The target was the probable disease resistance protein At4g33300 (RPW8 domain) from Arabidopsis thaliana.

Target sequence: MAITDFFAGEIATELLKQLFTISTTAWRYKNTAKQLLTLIDSIRPTIKEIQYSGVELPAHRQAQIGMLFDTLEKGKKLTDKVLSSKRWNLYRQLTLARKMEKLEKTISNFLKNEVFTHILADVHHLRADTSVRLDRVDMSLDRVIQQVG

Starting minibinder: SRRRLLRRLRRRALRLARERRRAARRFRRAMTDPSMSGETRGRTFASVERDLRSLERRLARVERELAA

In silico complex, binder last:
Amino acid sequence: MAITDFFAGEIATELLKQLFTISTTAWRYKNTAKQLLTLIDSIRPTIKEIQYSGVELPAHRQAQIGMLFDTLEKGKKLTDKVLSSKRWNLYRQLTLARKMEKLEKTISNFLKNEVFTHILADVHHLRADTSVRLDRVDMSLDRVIQQVG
Amino acid sequence: SRRRLLRRLRRRALRLARERRRAARRFRRAMTDPSMSGETRGRTFASVERDLRSLERRLARVERELAA
């Protein structure tokens, strides 16, 4: 089962819904949840474009994407725990708050390193390559058909 | 005979040309249709890539037979 078959775009969407709920109902996490909401919303269109690109990326790009998708999956599990946690359990609440801050930092670092810019450039390059190859086949077939009368 | 070979190569080339046009149309739609879902778009690009690799191989075979 390839990582690109995983429904990363759906996970991002579910995470956004949970972060919105957290940001409006759980004062302890409000600021971190809003920061995460902004980050995830900004990258969601890009995640979907990569997920449905239809091209096989180089191994290092696949590793970068895999790390991001793993991070999103962990984030979904974390927000599930935040939403299910009891308010009276202060230790758990503080521990979850620290983990949400770490998650925000991890995703923010992905954006700082311009990983998405490089991956999107690779995707667009491959699509341009397809266009060129289609034209080349067309020209070669025209030559063949003219040669055989 | 040589004439029979050329007729056969012409039929194959015309078939490949139709297949190329269909693949090119699907590619253009995936590139330009704003209403197409990301999933459908990705499957279309993958399908076009497969068909294009097949077209390239089959065209090369036709070219080799024509040169022989």
């Amino acid at each position: 089962m390839a990582i690109t078959d995983f429904f990363a775009g759906e996970i991002a969407t579910e995470l956004l819904k949970q972060l919105f709920t957290i940001s409006t109902t759980a004062w302890r996490y409000k600021n971190t949840a809003k920061q995460l909401l902004t980050l995830i919303d900004s990258i969601r269109p890009t995640i979907k474009e990569i997920q449905y690109s239809g091209v096989e990326l180089p191994a290092h790009r696949q590793a970068q994407i895999g790390m991001l998708f793993d991070t999103l999956e962990k984030g979904k599990k974390l927000t599930d725990k935040v939403l299910s946690s009891k308010r009276w359990n202060l230790y758990r609440q503080l521990t979850l708050a620290r983990k949400m801050e770490k998650l925000e930092k991890t995703i923010s670092n992905f954006l700082k390193n311009e990983v998405f810019t490089h991956i999107l450039a690779d995707v667009h390059h491959l699509r341009a390559d397809t266009s060129v190859r289609l034209d080349r086949v067309d020209m070669s077939l025209d030559r063949v058909i003219q040669q055989v009368g | 005979s040589r004439r029979r070979l050329l007729r056969r190569l012409r039929r194959r080339a015309l078939r490949l040309a139709r297949e190329r046009r269909r693949a090119a149309r699907r590619f253009r739609r995936a590139m330009t249709d704003p209403s197409m879902s990301g999933e459908t778009r990705g499957r279309t690009f993958a399908s076009v890539e497969r068909d294009l690799r097949s077209l390239e191989r089959r065209l090369a075979r036709v070219e080799r037979e024509l040169a022989a």

All structures and binding effects here were predicted by computer, not measured in experiments.

The first trial changed binder leucine 59 to tryptophan. The leucine, in the second helix, rested against target Val137, Ser140 and Leu141. Predicted affinity fell relative to the starting design, which remained the parent sequence. Trp59 traded target Val137 for Val144, and the first helix lost contacts, suggesting that the bulky ring disturbed the fit.

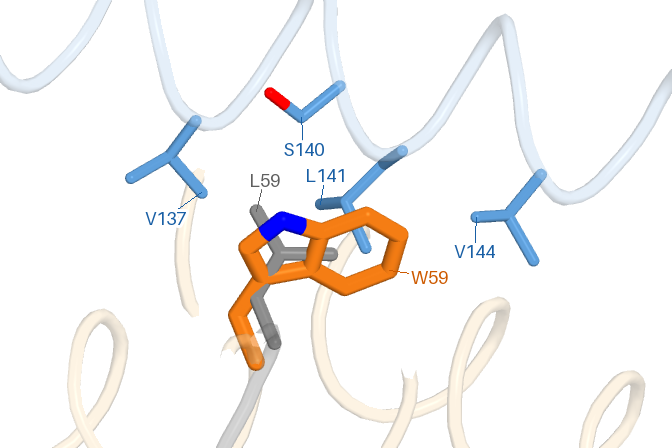
Leucine 59 to tryptophan near target Val137, Ser140, Leu141 and Val144, with the old side chain gray, the new orange and target residues blue. Here and below, any dashes link polar atoms that lie close in one sampled model; the discussion ignores those that don't recur across predictions.

Next came arginine 20 to glutamine, in the binder's first helix. The arginine touched target Leu134 and Val137 and formed a salt bridge with Asp138. On its own, the mutation appeared binding-neutral in the model and was not kept. The binder repositioned, with Gln20 hydrogen-bonding to target Thr130 and the Arg127 backbone, perhaps offsetting the lost bridge.

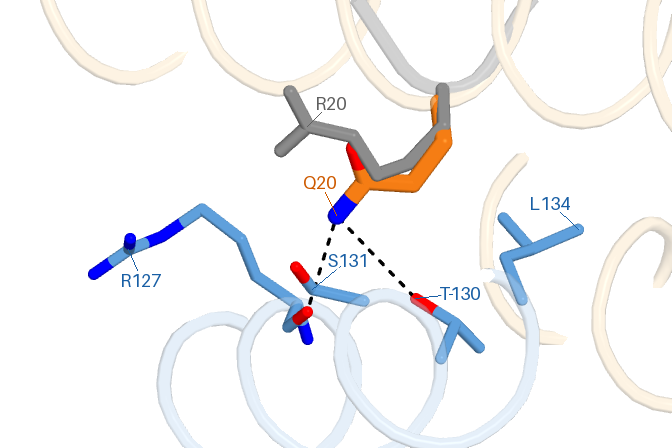
Arginine 20 to glutamine near target Arg127, Thr130 and Leu134, with the old binder overlaid on the new pose.

The third trial changed binder arginine 10, alanine 13 and phenylalanine 27 to asparagine. On the target, the arginine met Val148 and Gly149, the alanine Ile145, and the phenylalanine Thr130, Ser131 and Leu134. In a word, the prediction was worse, and the set was dropped. Asn27 hydrogen-bonded to target Ser131 and Asn13 kept its neighbor, but Asn10 lost steady contact. Reduced packing may have outweighed the new bond.

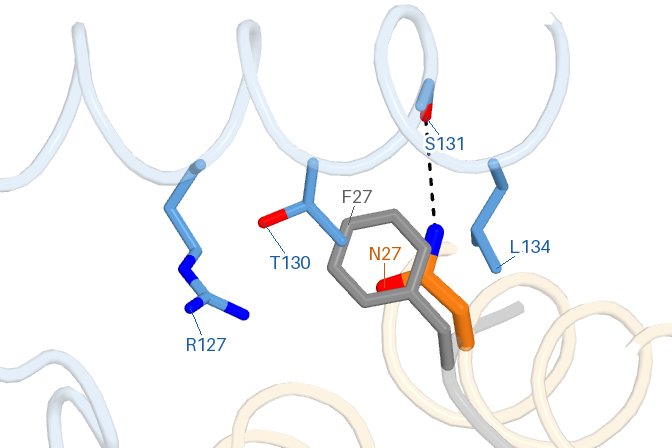
Phenylalanine 27 to asparagine near target Thr130, Ser131 and Leu134.

The fourth trial changed only phenylalanine 27 to histidine, replacing the ring against target Thr130, Ser131 and Leu134. Predicted affinity improved, making this the parent sequence. His27 kept those contacts and added hydrogen bonds to target Ser131 and the Arg127 backbone. A polar ring probably suited this partly polar patch because it could both pack and bond.

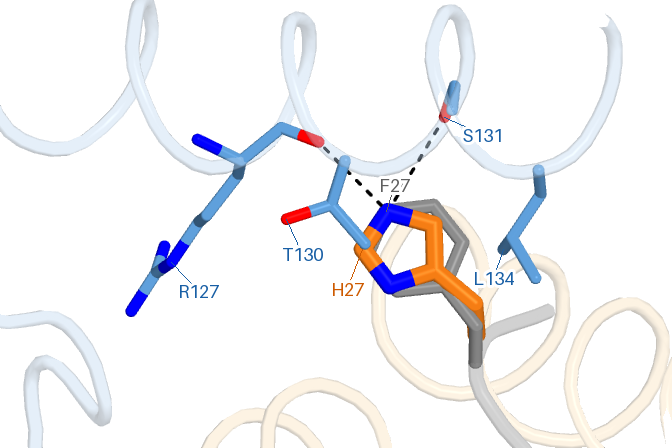
Phenylalanine 27 to histidine near target Arg127, Thr130, Ser131 and Leu134.

Then came histidine 27 to threonine, methionine 31 to glutamine and alanine 46 to histidine. The original histidine held the patch around target Ser131, while the methionine grazed target Arg127 and the alanine Gly54. Together, the mutations appeared to disfavor modelled binding and were discarded. Binder Gln31 and His46 gained hydrogen bonds, but Thr27 hardly reached the target, so losing the ring may have been costly.

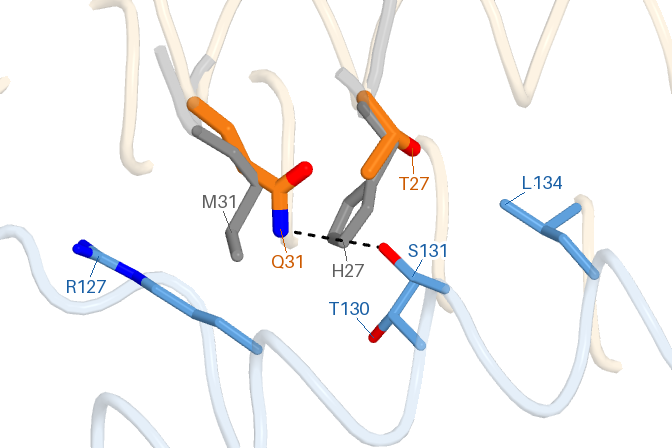
Histidine 27 to threonine and methionine 31 to glutamine near target Arg127 and Ser131.

The sixth trial changed glycine 38 to proline, where the binder's second helix brushed target Tyr52. My one-word summary of the prediction would be better, and the proline joined the parent sequence. Its ring settled against the tyrosine, plausibly supplying nonpolar surface while stiffening the backbone.

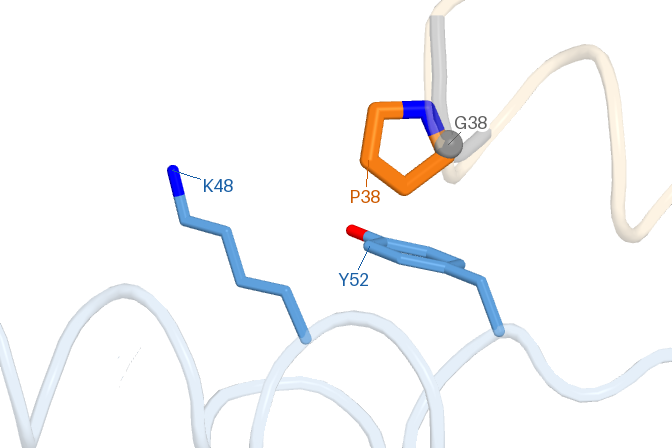
Glycine 38 to proline near target Lys48 and Tyr52.

Alanine 24 to lysine altered a first-helix residue that only skimmed target Leu134. Predicted affinity held level, so the parent sequence stayed. Lys24 formed a salt bridge with target Asp135 and a hydrogen bond with Ser131, but binder His27 lost its own bond to that serine. The gains and losses may have cancelled.

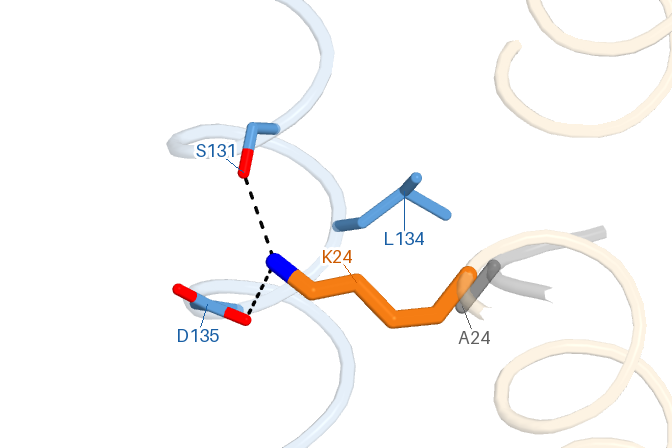
Alanine 24 to lysine near target Ser131, Leu134 and Asp135.

The eighth trial combined arginine 20 to glutamine, proline 34 to glycine and leucine 66 to valine. The arginine paired with target Asp138, the loop proline had no steady partner, and the leucine met target Gln147 and Val148. As a group, they were predicted to disfavor binding strongly and were rejected. The binder shifted, bringing Gln20 to target Arg127 and Val66 to target Leu141, possibly because two anchors had been weakened together.

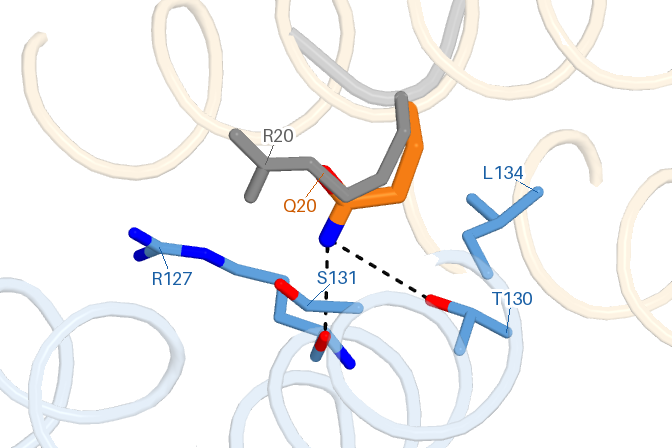
Arginine 20 to glutamine near target Arg127, Thr130 and Ser131, with the old binder overlaid on the new pose.

Glycine 42 to leucine added bulk where the second helix lightly touched target loop residues Tyr52, Ser53 and Gly54. The computed verdict, in a word, was worse, and glycine stayed. Leu42 pressed against target Gly54, while binder His27 lost its packing against target Arg127 and binder Glu39 left Tyr52. The space was probably too tight for leucine.

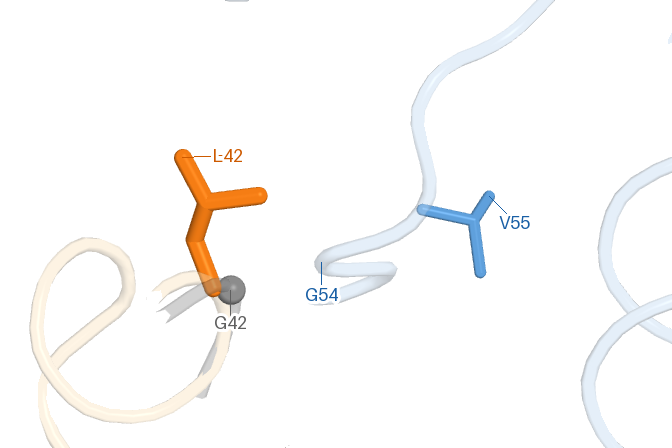
Glycine 42 to leucine near target Gly54 and Val55, with the old binder overlaid on the new pose.

The tenth trial changed leucine 16 to serine, where the first helix met target Leu141. Predicted affinity was about the same, and the mutation was left behind. Serine still reached that target leucine, suggesting that a large nonpolar side chain was dispensable here.

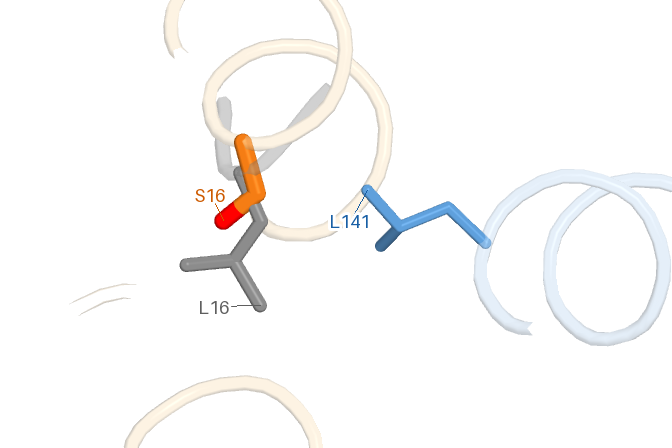
Leucine 16 to serine beside target Leu141.

Arginine 20 to glutamine and leucine 66 to valine then returned, alongside glutamate 49 to leucine. On the target, the arginine held Asp138, the leucine Gln147 and Val148, and the glutamate Thr130 and Arg133. Taken together, they appeared to disfavor modelled binding heavily and were dropped. The binder moved again, placing Leu49 against target Ile119, Asp122 and Val123. The repeat implicated the shared pair of mutations, though the valine was never tested alone.

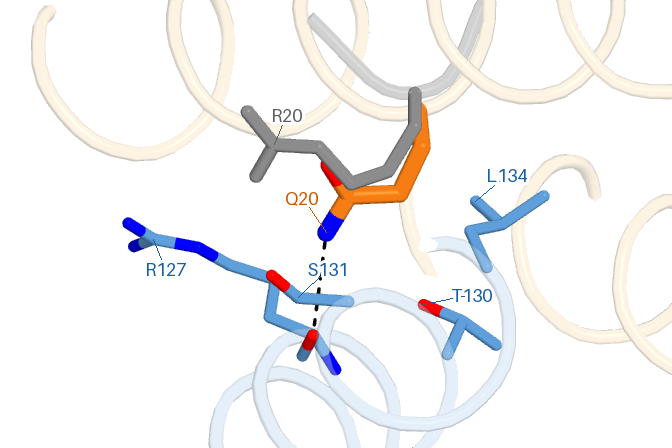
Arginine 20 to glutamine near target Arg127, Ser131 and Leu134, with the old binder overlaid on the new pose.

The twelfth trial combined methionine 31 to glutamate, arginine 43 to glutamate and glutamate 49 to leucine. The methionine leaned on target Arg127, the arginine had no lasting contact, and the original glutamate bonded to target Thr130 and Arg133. In brief, the prediction was slightly better, and all three entered the parent sequence. Binder Glu31 and Leu49 made only glancing contacts and Glu43 no steady ones, leaving the gain unexplained.

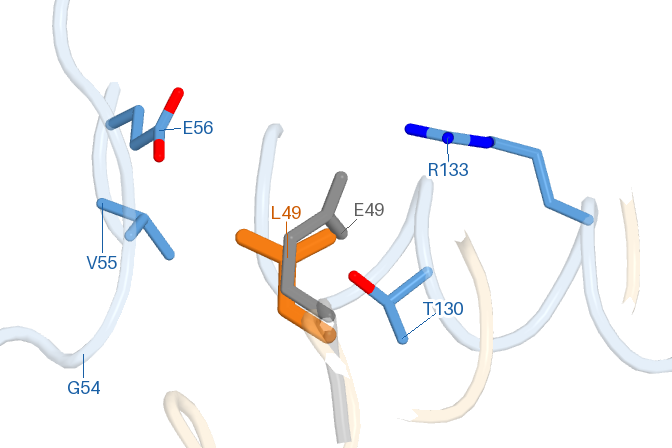
Glutamate 49 to leucine near target Gly54, Thr130 and Arg133.

Next, binder leucine 6, glutamate 39 and alanine 46 all changed to arginine. They had touched target Val148, Tyr52 and Gly54, respectively. Predicted affinity was essentially unchanged, so the parent sequence stood. In the binder, Arg6 loosened its contact, Arg39 kept its partner, and Arg46 added a backbone hydrogen bond to target Gly54. These sites may have been exposed enough to accommodate long, charged side chains.

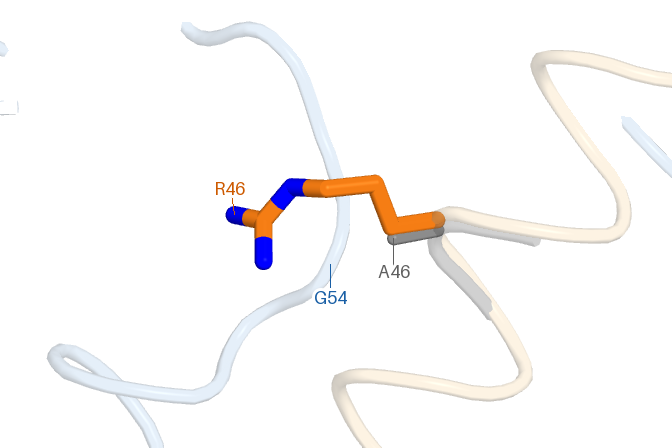
Alanine 46 to arginine beside target Gly54.

Binder glutamate 56 to tyrosine replaced a second-helix residue that formed a salt bridge with target Arg133. By itself, the mutation was predicted to disfavor binding severely and was rejected. The binder could no longer be placed reliably, so the cause was uncertain, though lost charge pairing and added bulk were both plausible.

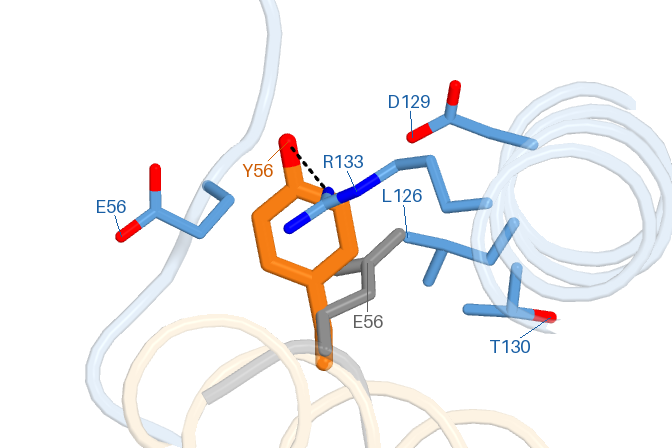
Binder glutamate 56 to tyrosine near target Asp129, Thr130 and Arg133, with the old binder overlaid on the new pose.

The best design came from the twelfth trial and carried His27, Glu31, Pro38, Glu43 and Leu49. It was predicted to bind far better than the start, with a confidently modelled interface.

Final sequence: SRRRLLRRLRRRALRLARERRRAARRHRRAETDPSMSPETRGETFASVLRDLRSLERRLARVERELAA

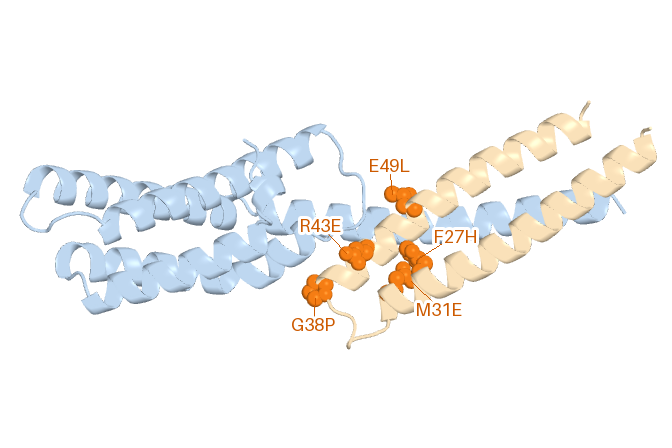
The final complex, with the target pale blue, the binder pale orange and mutated side chains as orange spheres.

Overall, the predictions favored a binder that laid nonpolar side chains along the target helix from Thr130 to Val148, including binder Ala13 and leucines 14, 52, 59 and 66. Complementary charges accompanied them, with binder Arg20 facing target Asp138 and binder Glu56 facing target Arg133. The clearest gains came from a hydrogen-bonding ring at binder position 27 and a proline at 38, against target Tyr52.

Binder positions 6, 16, 24, 39 and 46 looked more forgiving. The predictions argued against bulk at 42, tryptophan at 59, tyrosine at 56, and shortening the side chains at 20 and 66 together.